The binder covers a helical face of a GIY-YIG domain-containing protein, along with the strands and a short loop and helix beside it. The surface is rich in basic side chains, with methionine and tyrosines offering nonpolar footholds between them.

Target: MARERPRRRAERSGVSAASVGGRGKRAGALLIAARLRVEESSTFNAKPVHYVYILRCADDTLYTGYTTDPQRRVAEHNAGEGAKYTRGRTPVEQVHLETFDSRGAAMRREHAIKQFPRAKKEKLAGL

Starting binder, 75 residues: QRELGFYSPRERIERALIIAEVLAEGEDLPEELIREVLEVMNDPELARRLMERVKSPEYRRGLRIILERVRAEQQ

The two are predicted to dock like this:
Amino acid sequence: MARERPRRRAERSGVSAASVGGRGKRAGALLIAARLRVEESSTFNAKPVHYVYILRCADDTLYTGYTTDPQRRVAEHNAGEGAKYTRGRTPVEQVHLETFDSRGAAMRREHAIKQFPRAKKEKLAGL
Amino acid sequence: QRELGFYSPRERIERALIIAEVLAEGEDLPEELIREVLEVMNDPELARRLMERVKSPEYRRGLRIILERVRAEQQ
Repeated sequence: MARERPRRRAERSGVSAASVGGRGKRAGALLIAARLRVEESSTFNAKPVHYVYILRCADDTLYTGYTTDPQRRVAEHNAGEGAKYTRGRTPVEQVHLETFDSRGAAMRREHAIKQFPRAKKEKLAGL
Repeated sequence: QRELGFYSPRERIERALIIAEVLAEGEDLPEELIREVLEVMNDPELARRLMERVKSPEYRRGLRIILERVRAEQQ
């Protein structure tokens, strides 16, 4: 999918948003053994799905970020490997997630969300 | 501003490469993201690590765009 939904208003259940249909690739039996794939090349190595997320930190602040792997990113923060700023604010919890098929779209969205007042971030995250 | 310090050094370098590639593709990005790359380039250790990762023409072009923007702002 995602493929599936071109526009992604980012209305997701917010937490486990892995529903991607990326750009391309070899899912299992890569049905298309032909080069005539309409969606493109290799695919399914569709790895680079781009994510914008909001975390809630232990001090109740909200942080917006970008990553290609949200589960790993949250784990990095909670293991003290994420940043100096989060060391006194762990554990963090992902409260919102949006997916993008382009780096530029994700980075623009991250920037936009960072400019939102807190109440708007809360509404976006369903808090 | 503080949210940018949320990234590890390795991640700051990876983000800088991505930003440069997006710029090289012709997309416009907010100035704050361009400044994020400049901060990496202004740190000698991060800059050295960044330049070790520069292999693609897209990154070189994006880096040029960033540098031209800084030069224009300083003039």

The binder's N-terminal loop lies by the target's Y63 and Y85, its first helix crosses Y66, R103 and M107, and the next loop and second helix reach R108 and H111. All structures and binding changes here are computed predictions, not laboratory measurements. Each mutant is compared with the parent sequence, the best design up to that point.

## Mutant 1: positions 6 and 22

F6D/V22E is expected to reduce affinity sharply. In the parent, loop residue F6 packs against the target's Y63 and Y85, and V22 in the first helix against its R103 and G104. The mutant has no reliable placement. Both nonpolar contacts become acids, and either could be responsible.

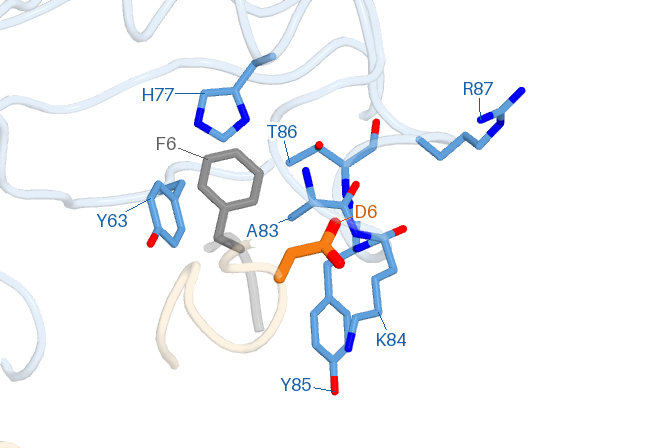
F6D near the target's Y63 and Y85, with the old side chain gray, the new one orange and target residues blue. Only one of the repeated predictions is pictured each time, with dashes for its possible hydrogen bonds; only those that persist from model to model count as bonds in the text.

## Mutant 2: positions 21 and 27

With E21Q/E27Y, affinity is expected to fall. The binder's E21 and E27 form salt bridges to the target's R103 and R108, respectively. Neither replacement is charged, which may explain why the docking becomes uncertain, though the two bridges need not matter equally.

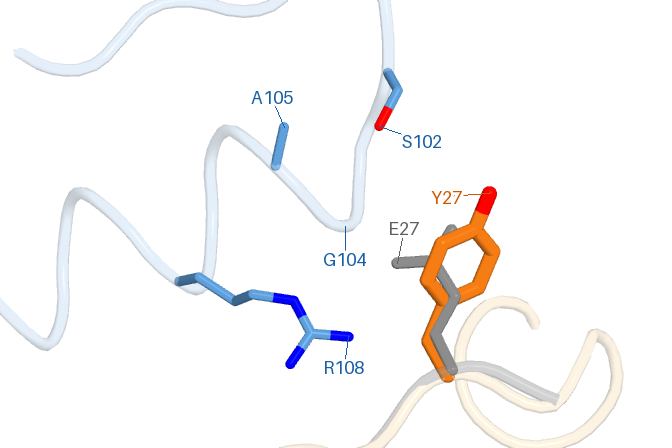
E27Y beside the target's S102, G104 and R108.

## Mutant 3: positions 15 and 21

A large loss of affinity is expected from R15I/E21W. These first-helix residues pair with the target's E110 and R103. Isoleucine and tryptophan cannot preserve either salt bridge, and no dependable binding mode emerges.

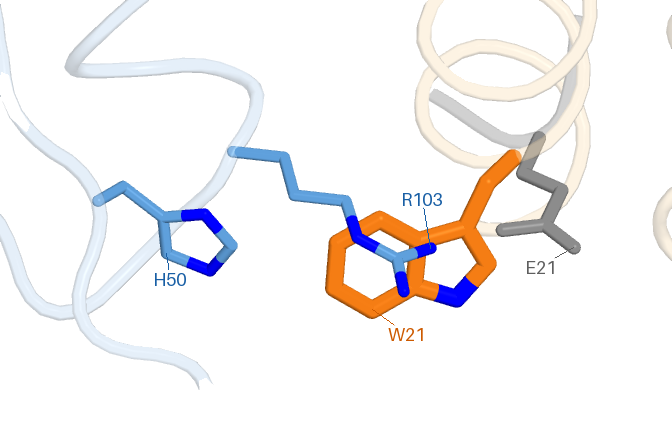
E21W with the target's H50 and R103.

## Mutant 4: positions 2 and 28

R2K/D28N is expected to leave affinity about where it is. The binder shifts, and K2 loses the faint contact R2 had with the target's Y85. N28 keeps the loop's backbone hydrogen bond to the target's R108, a bond that needs no side-chain charge. The parent stays.

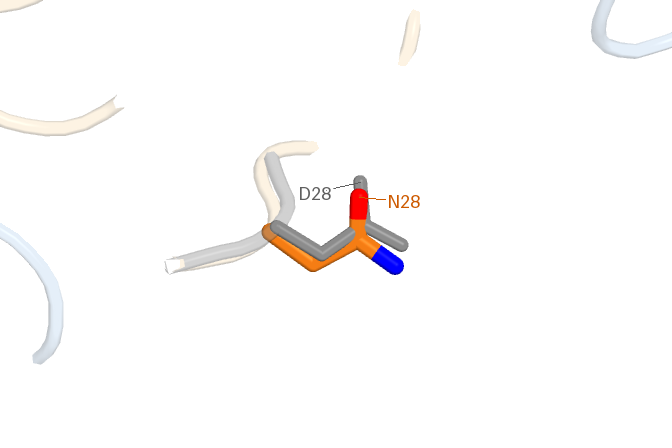
D28N, with no target residue close enough to be drawn.

## Mutant 5: positions 19 and 21

I19W/E21W is expected to weaken binding greatly. The parent's I19 rests on the target's M107, while E21 pairs with its R103. The mutant cannot be placed with confidence; two indole rings may be too bulky for this stretch of helix, and a charge pair goes as well.

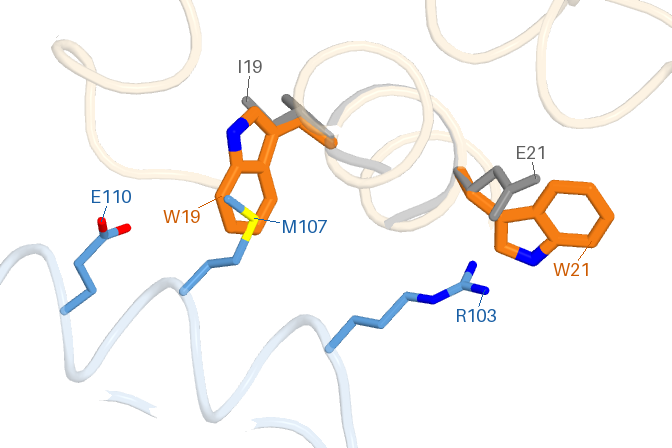
I19W and E21W facing the target's R103, M107 and E110.

## Mutant 6: positions 6 and 11

For F6I/E11A, the expectation is lower affinity. A branched aliphatic replaces the ring lying against the target's Y63 and Y85, and alanine removes the first helix's salt bridge to its R73. The resulting complex is too uncertain to separate these effects.

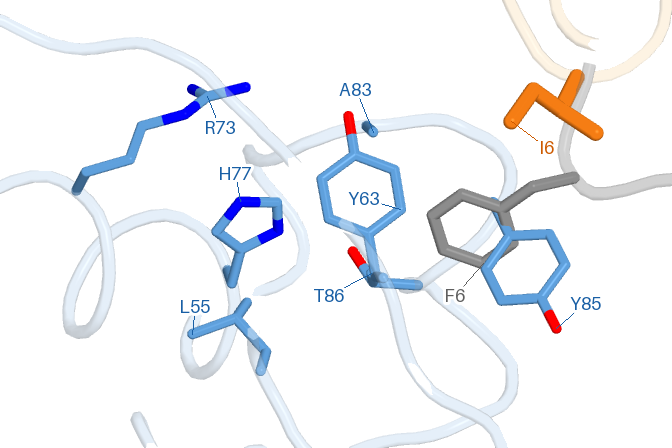
F6I among the target's Y63, H77 and Y85.

## Mutant 7: positions 11 and 28

E11N/D28K is expected to reduce affinity. The parent's E11 pairs with the target's R73, and D28 bonds through its backbone to R108. The mutant's position is unresolved. Removing two acids and adding a lysine plausibly makes a poorer match to this basic surface.

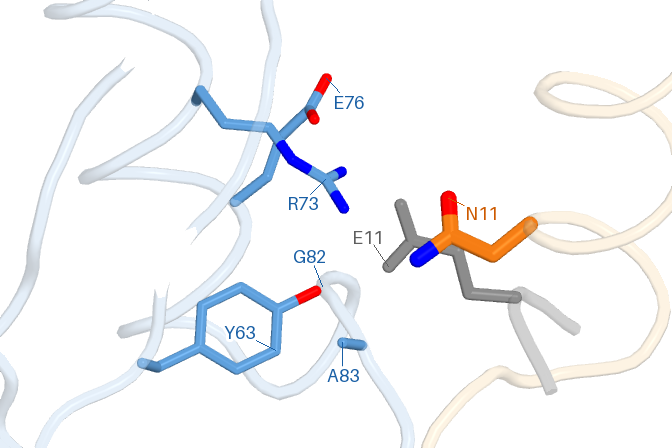
E11N near the target's R73, G82 and A83.

## Mutant 8: positions 18 and 29

Expected affinity drops steeply with I18V/L29T. The binder's I18 sits against the target's Y66, R103 and M107, while loop residue L29 grazes its G104, M107 and R108. No convincing complex forms in the model. Both replacements are smaller and threonine is polar, so the nonpolar patch may be left underfilled.

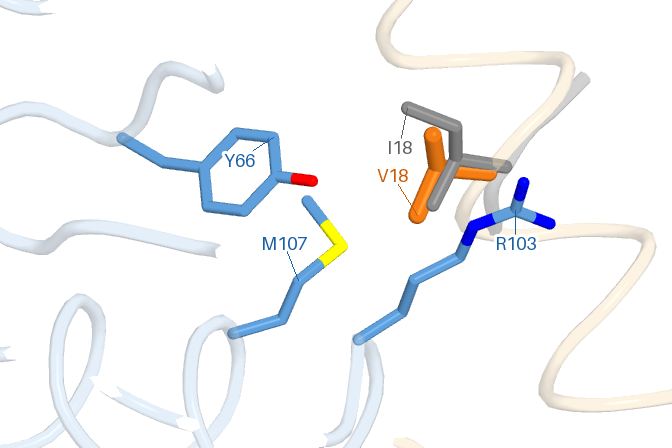
I18V opposite the target's Y66, R103 and M107.

## Mutant 9: positions 2 and 32

R2L/E32Y is expected to cost a great deal of affinity. The parent's R2 only brushes the target's Y85, whereas E32, in the second helix, packs against its H111. The mutant's docking is unreliable. Tyrosine might crowd the histidine, but the old contacts hardly explain so large a loss.

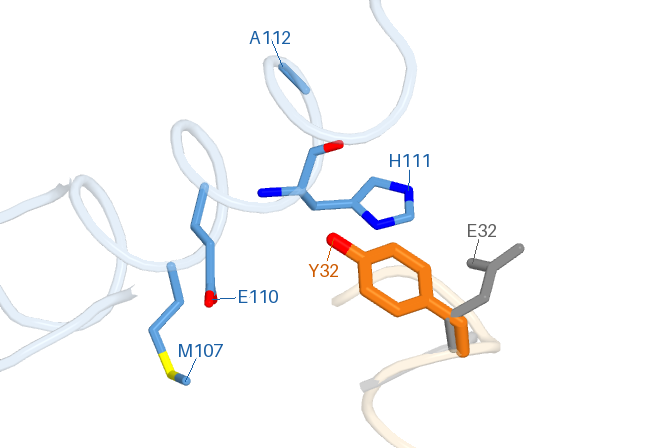
E32Y near the target's M107 and H111.

## Mutant 10: positions 21 and 22

Much weaker binding is expected for E21D/V22D, which has no well-defined bound position. D21 keeps the charge but has less reach toward the target's R103. D22 puts a carboxylate where valine covered the target's R103 and G104, probably at a desolvation cost, and aspartate is also a poor helix former.

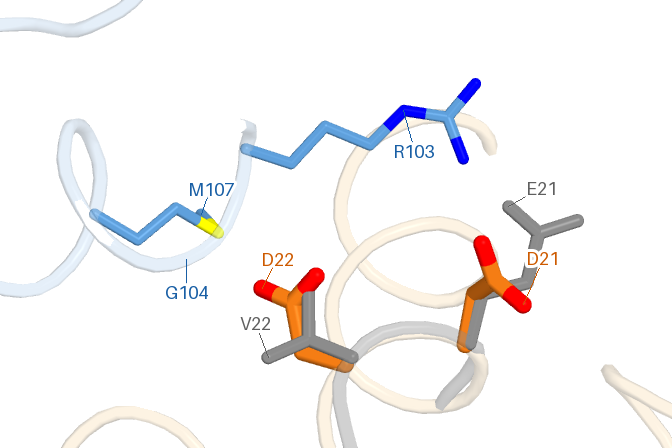
E21D and V22D beside the target's R103 and G104.

## Mutant 11: positions 6 and 27

F6M/E27L is expected to lower affinity substantially. Flexible methionine replaces the ring by the target's Y63 and Y85, and leucine removes the salt bridge to its R108. Placement is again uncertain. This is the second loss involving E27, which casts suspicion on that bridge without isolating it.

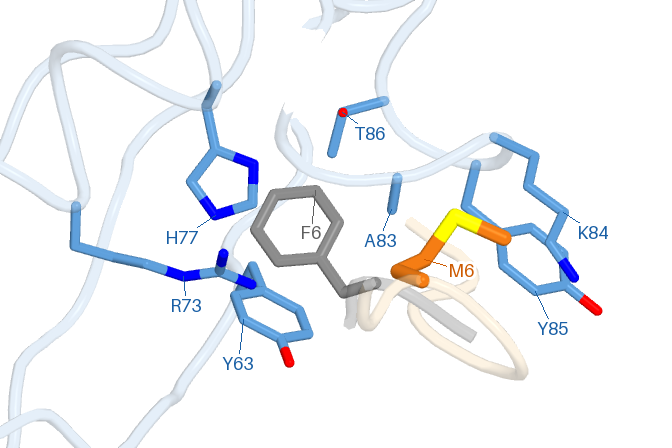
F6M beside the target's Y63 and Y85.

## Mutant 12: positions 2 and 3

R2N/E3K is expected to enhance affinity. Residue 2 moves from the target's Y85 to lightly touch K114 and Q115. K3 makes no lasting contact, giving up E3's packing on the target's Y63 and K114 and its salt bridge to K121.

As the binder resettles, Y7 loses its hydrogen bond to the target's E110, and E11 its bridge to R73. Instead, G5's backbone bonds to the target's K84, and E11 to the K84 backbone. The gain may come from this new seating. R2N/E3K becomes the parent sequence.

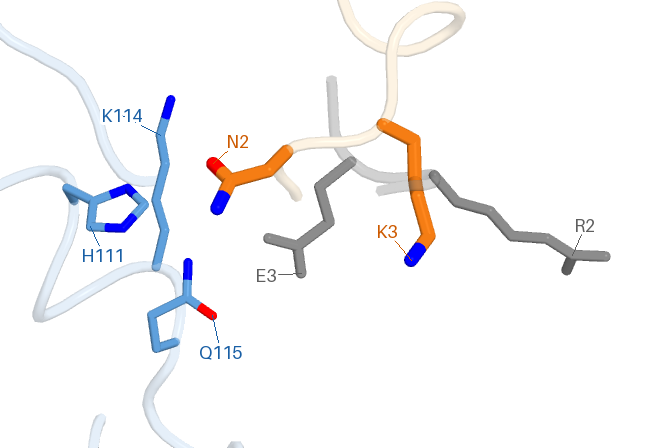
R2N and E3K with the target's H111, K114 and Q115.

## Mutant 13: positions 6 and 41

Little change in affinity is expected from F6D/M41L, so the parent stands. In a shifted complex, D6 leaves the target's Y63 but still packs on Y85 and adds a backbone-to-backbone hydrogen bond with it. In the second helix, L41 loses methionine's contact with the target's I32. This parent appears able to do without a ring at position 6.

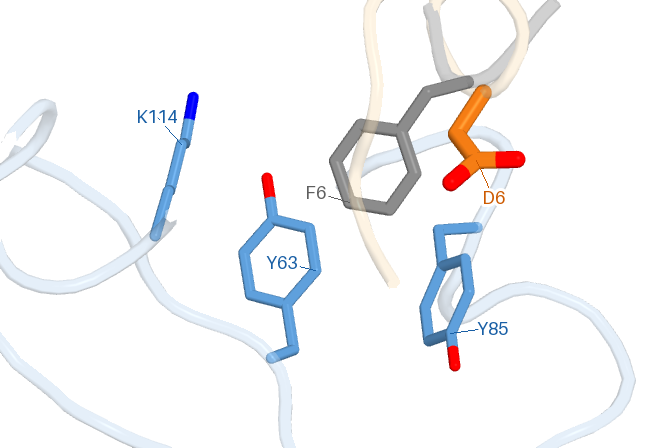
F6D with the target's Y63, Y85 and K114.

## Mutant 14: positions 6 and 21

Affinity is expected to rise with F6D/E21Q. D6 again keeps Y85 of the target's two tyrosines, and Q21 packs against the target's R103 in place of the salt bridge. The binder shifts: Q1's backbone bonds to the target's Y85, while N2 packs on its Y63 and bonds to the T64 backbone. These added loop contacts may account for the gain.

Both mutations are carried forward. Each appeared in an earlier loss, so either the partners there, V22E and E27Y, or the different parent presumably mattered.

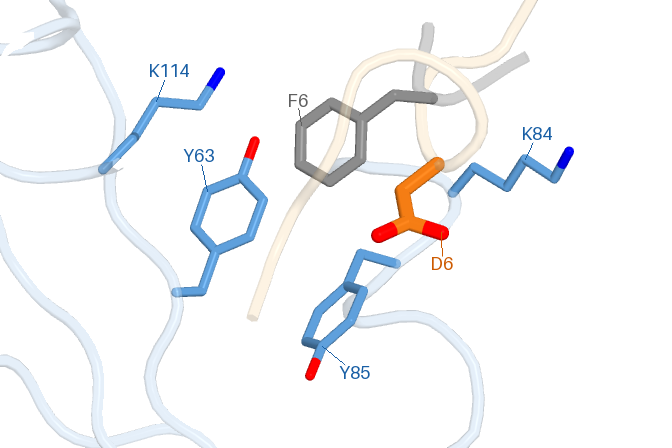
F6D near the target's Y63, K84 and Y85.

## Mutant 15: positions 8 and 18

S8T/I18L is expected to strengthen binding. Loop residue T8 packs on the target's K84, as serine did. L18 retains the target's Y66 and M107 but releases R103. With another shift, the binder's N2, M51 and R60 lose contact with the target's Y85, I32 and L36, respectively. The contacts do not explain the gain, though leucine's shape or helix preference could help. This mutant is the new parent.

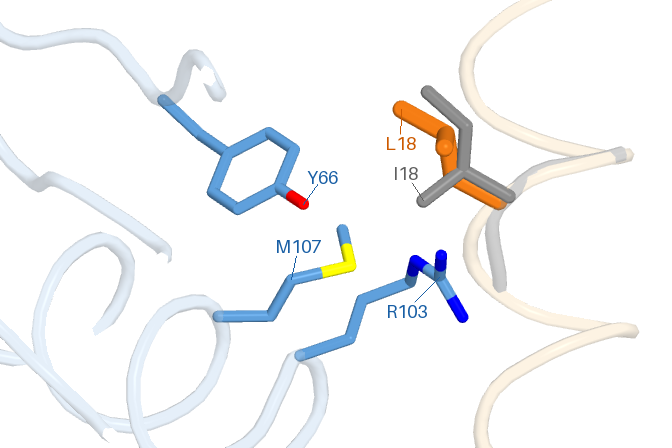
I18L against the target's Y66, R103 and M107.

## Mutant 16: positions 3 and 28

K3F/D28P is expected to reduce affinity. Neither lysine nor phenylalanine at position 3 holds a target contact, and P28 keeps the backbone bond to the target's R108, presumably through its carbonyl. However, G5's bond to the target's K84 disappears, suggesting a disturbed N-terminal loop.

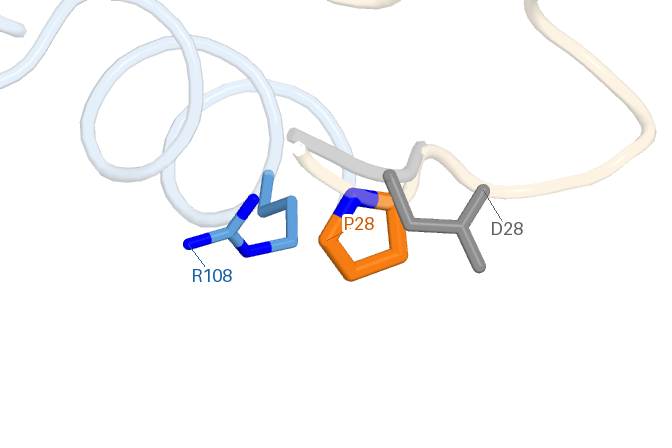
D28P next to the target's R108.

## Mutant 17: positions 6 and 28

A loss of affinity is expected with D6A/D28V. D6 both packs on the target's Y85 and shares a backbone bond with it, while A6 merely skims K84 and Y85. V28 keeps the bond to the target's R108, and the shifted binder adds one from E27 to the G104 backbone. The looser hold on Y85, or the removal of two acids, may outweigh that addition.

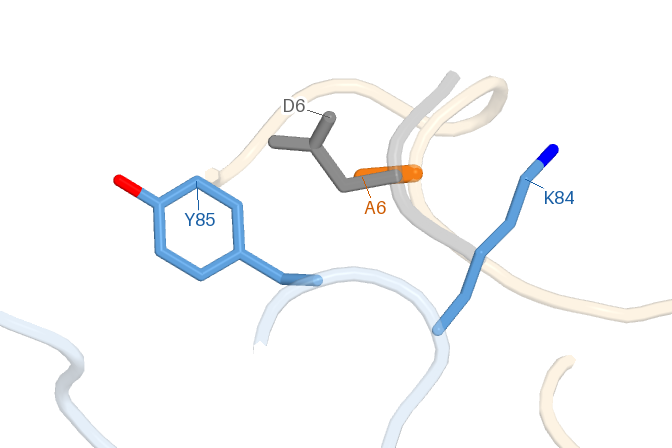
D6A beside the target's K84 and Y85.

## Mutant 18: positions 27 and 30

E27L/P30L is expected to reduce affinity severely, and leaves no trustworthy docking. The parent's E27 hydrogen-bonds to the target's S102, packs on G104 and pairs with R108; leucine can supply neither polar interaction. Replacing P30, which rests on the target's H111, may also loosen the loop.

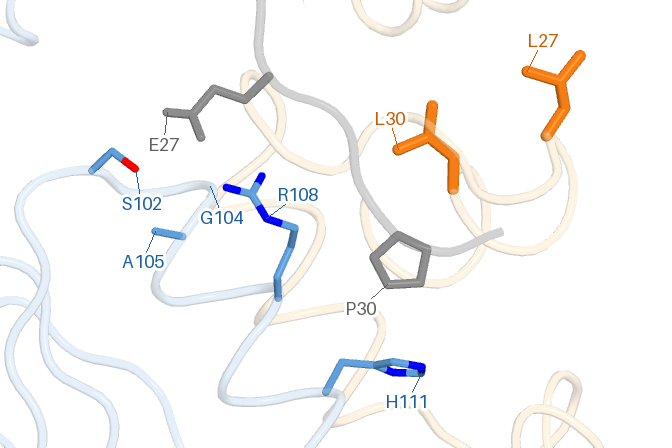
E27L and P30L along the target's S102, G104, R108 and H111.

## Mutant 19: positions 6 and 7

With D6L/Y7L, expected affinity falls far below the parent's. L6 still packs on the target's Y85 but loses the backbone bond. L7 lacks the hydroxyl for Y7's hydrogen bond to the target's K114 and just grazes K84. The binder shifts and G5's bond to K84 goes too, suggesting that nonpolar contact cannot replace this polar network.

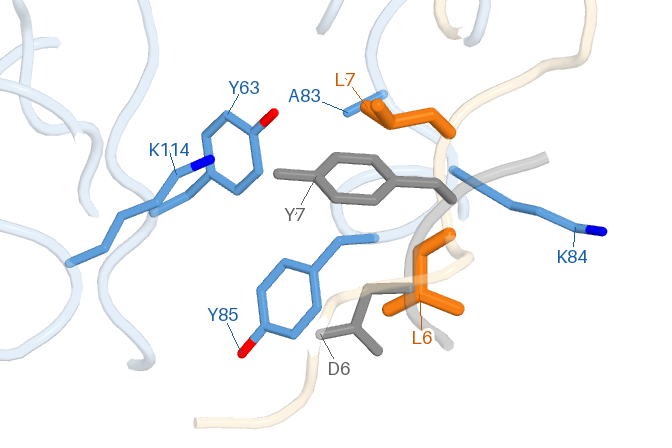
D6L and Y7L near the target's K84, Y85 and K114.

## What this target wants

The best design is mutant 15, carrying R2N/E3K/F6D/S8T/I18L/E21Q. Its interface is confidently modelled, and its expected affinity is far above that of the start.

Final binder: QNKLGDYTPRERIERALLIAQVLAEGEDLPEELIREVLEVMNDPELARRLMERVKSPEYRRGLRIILERVRAEQQ

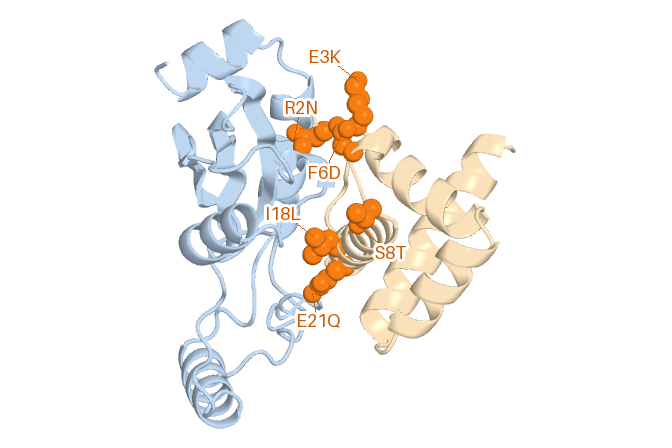
The final complex, with the target pale blue, the binder pale orange and the mutated side chains as orange spheres.

Because all mutations came in pairs, individual preferences remain inferences. The predictions favor an N-terminal loop that hydrogen-bonds to the target's K84 and Y85 through the backbone at positions 1, 5 and 6, supported by T8 and E11. Aspartate suits position 6 in this setting, and tyrosine at 7 reaches the target's K114.

In the first helix, they favor leucine at 18 on the target's Y66 and M107, a compact nonpolar residue at 22 over G104, and arginine at 15 opposite E110. Glutamine serves at 21, with the binder's E25 pairing with the target's R103. Further along, they favor glutamate at 27 for the target's S102 and R108, aspartate or asparagine at 28, and P30, E32 and L33 around its H111.

The changes to avoid, each seen only in mutants with lower predicted affinity, are acids at 22, tryptophan at 19 or 21, smaller residues at 18 and 29, and hydrophobic replacements at 6, 7, 15, 27, 28 or 32.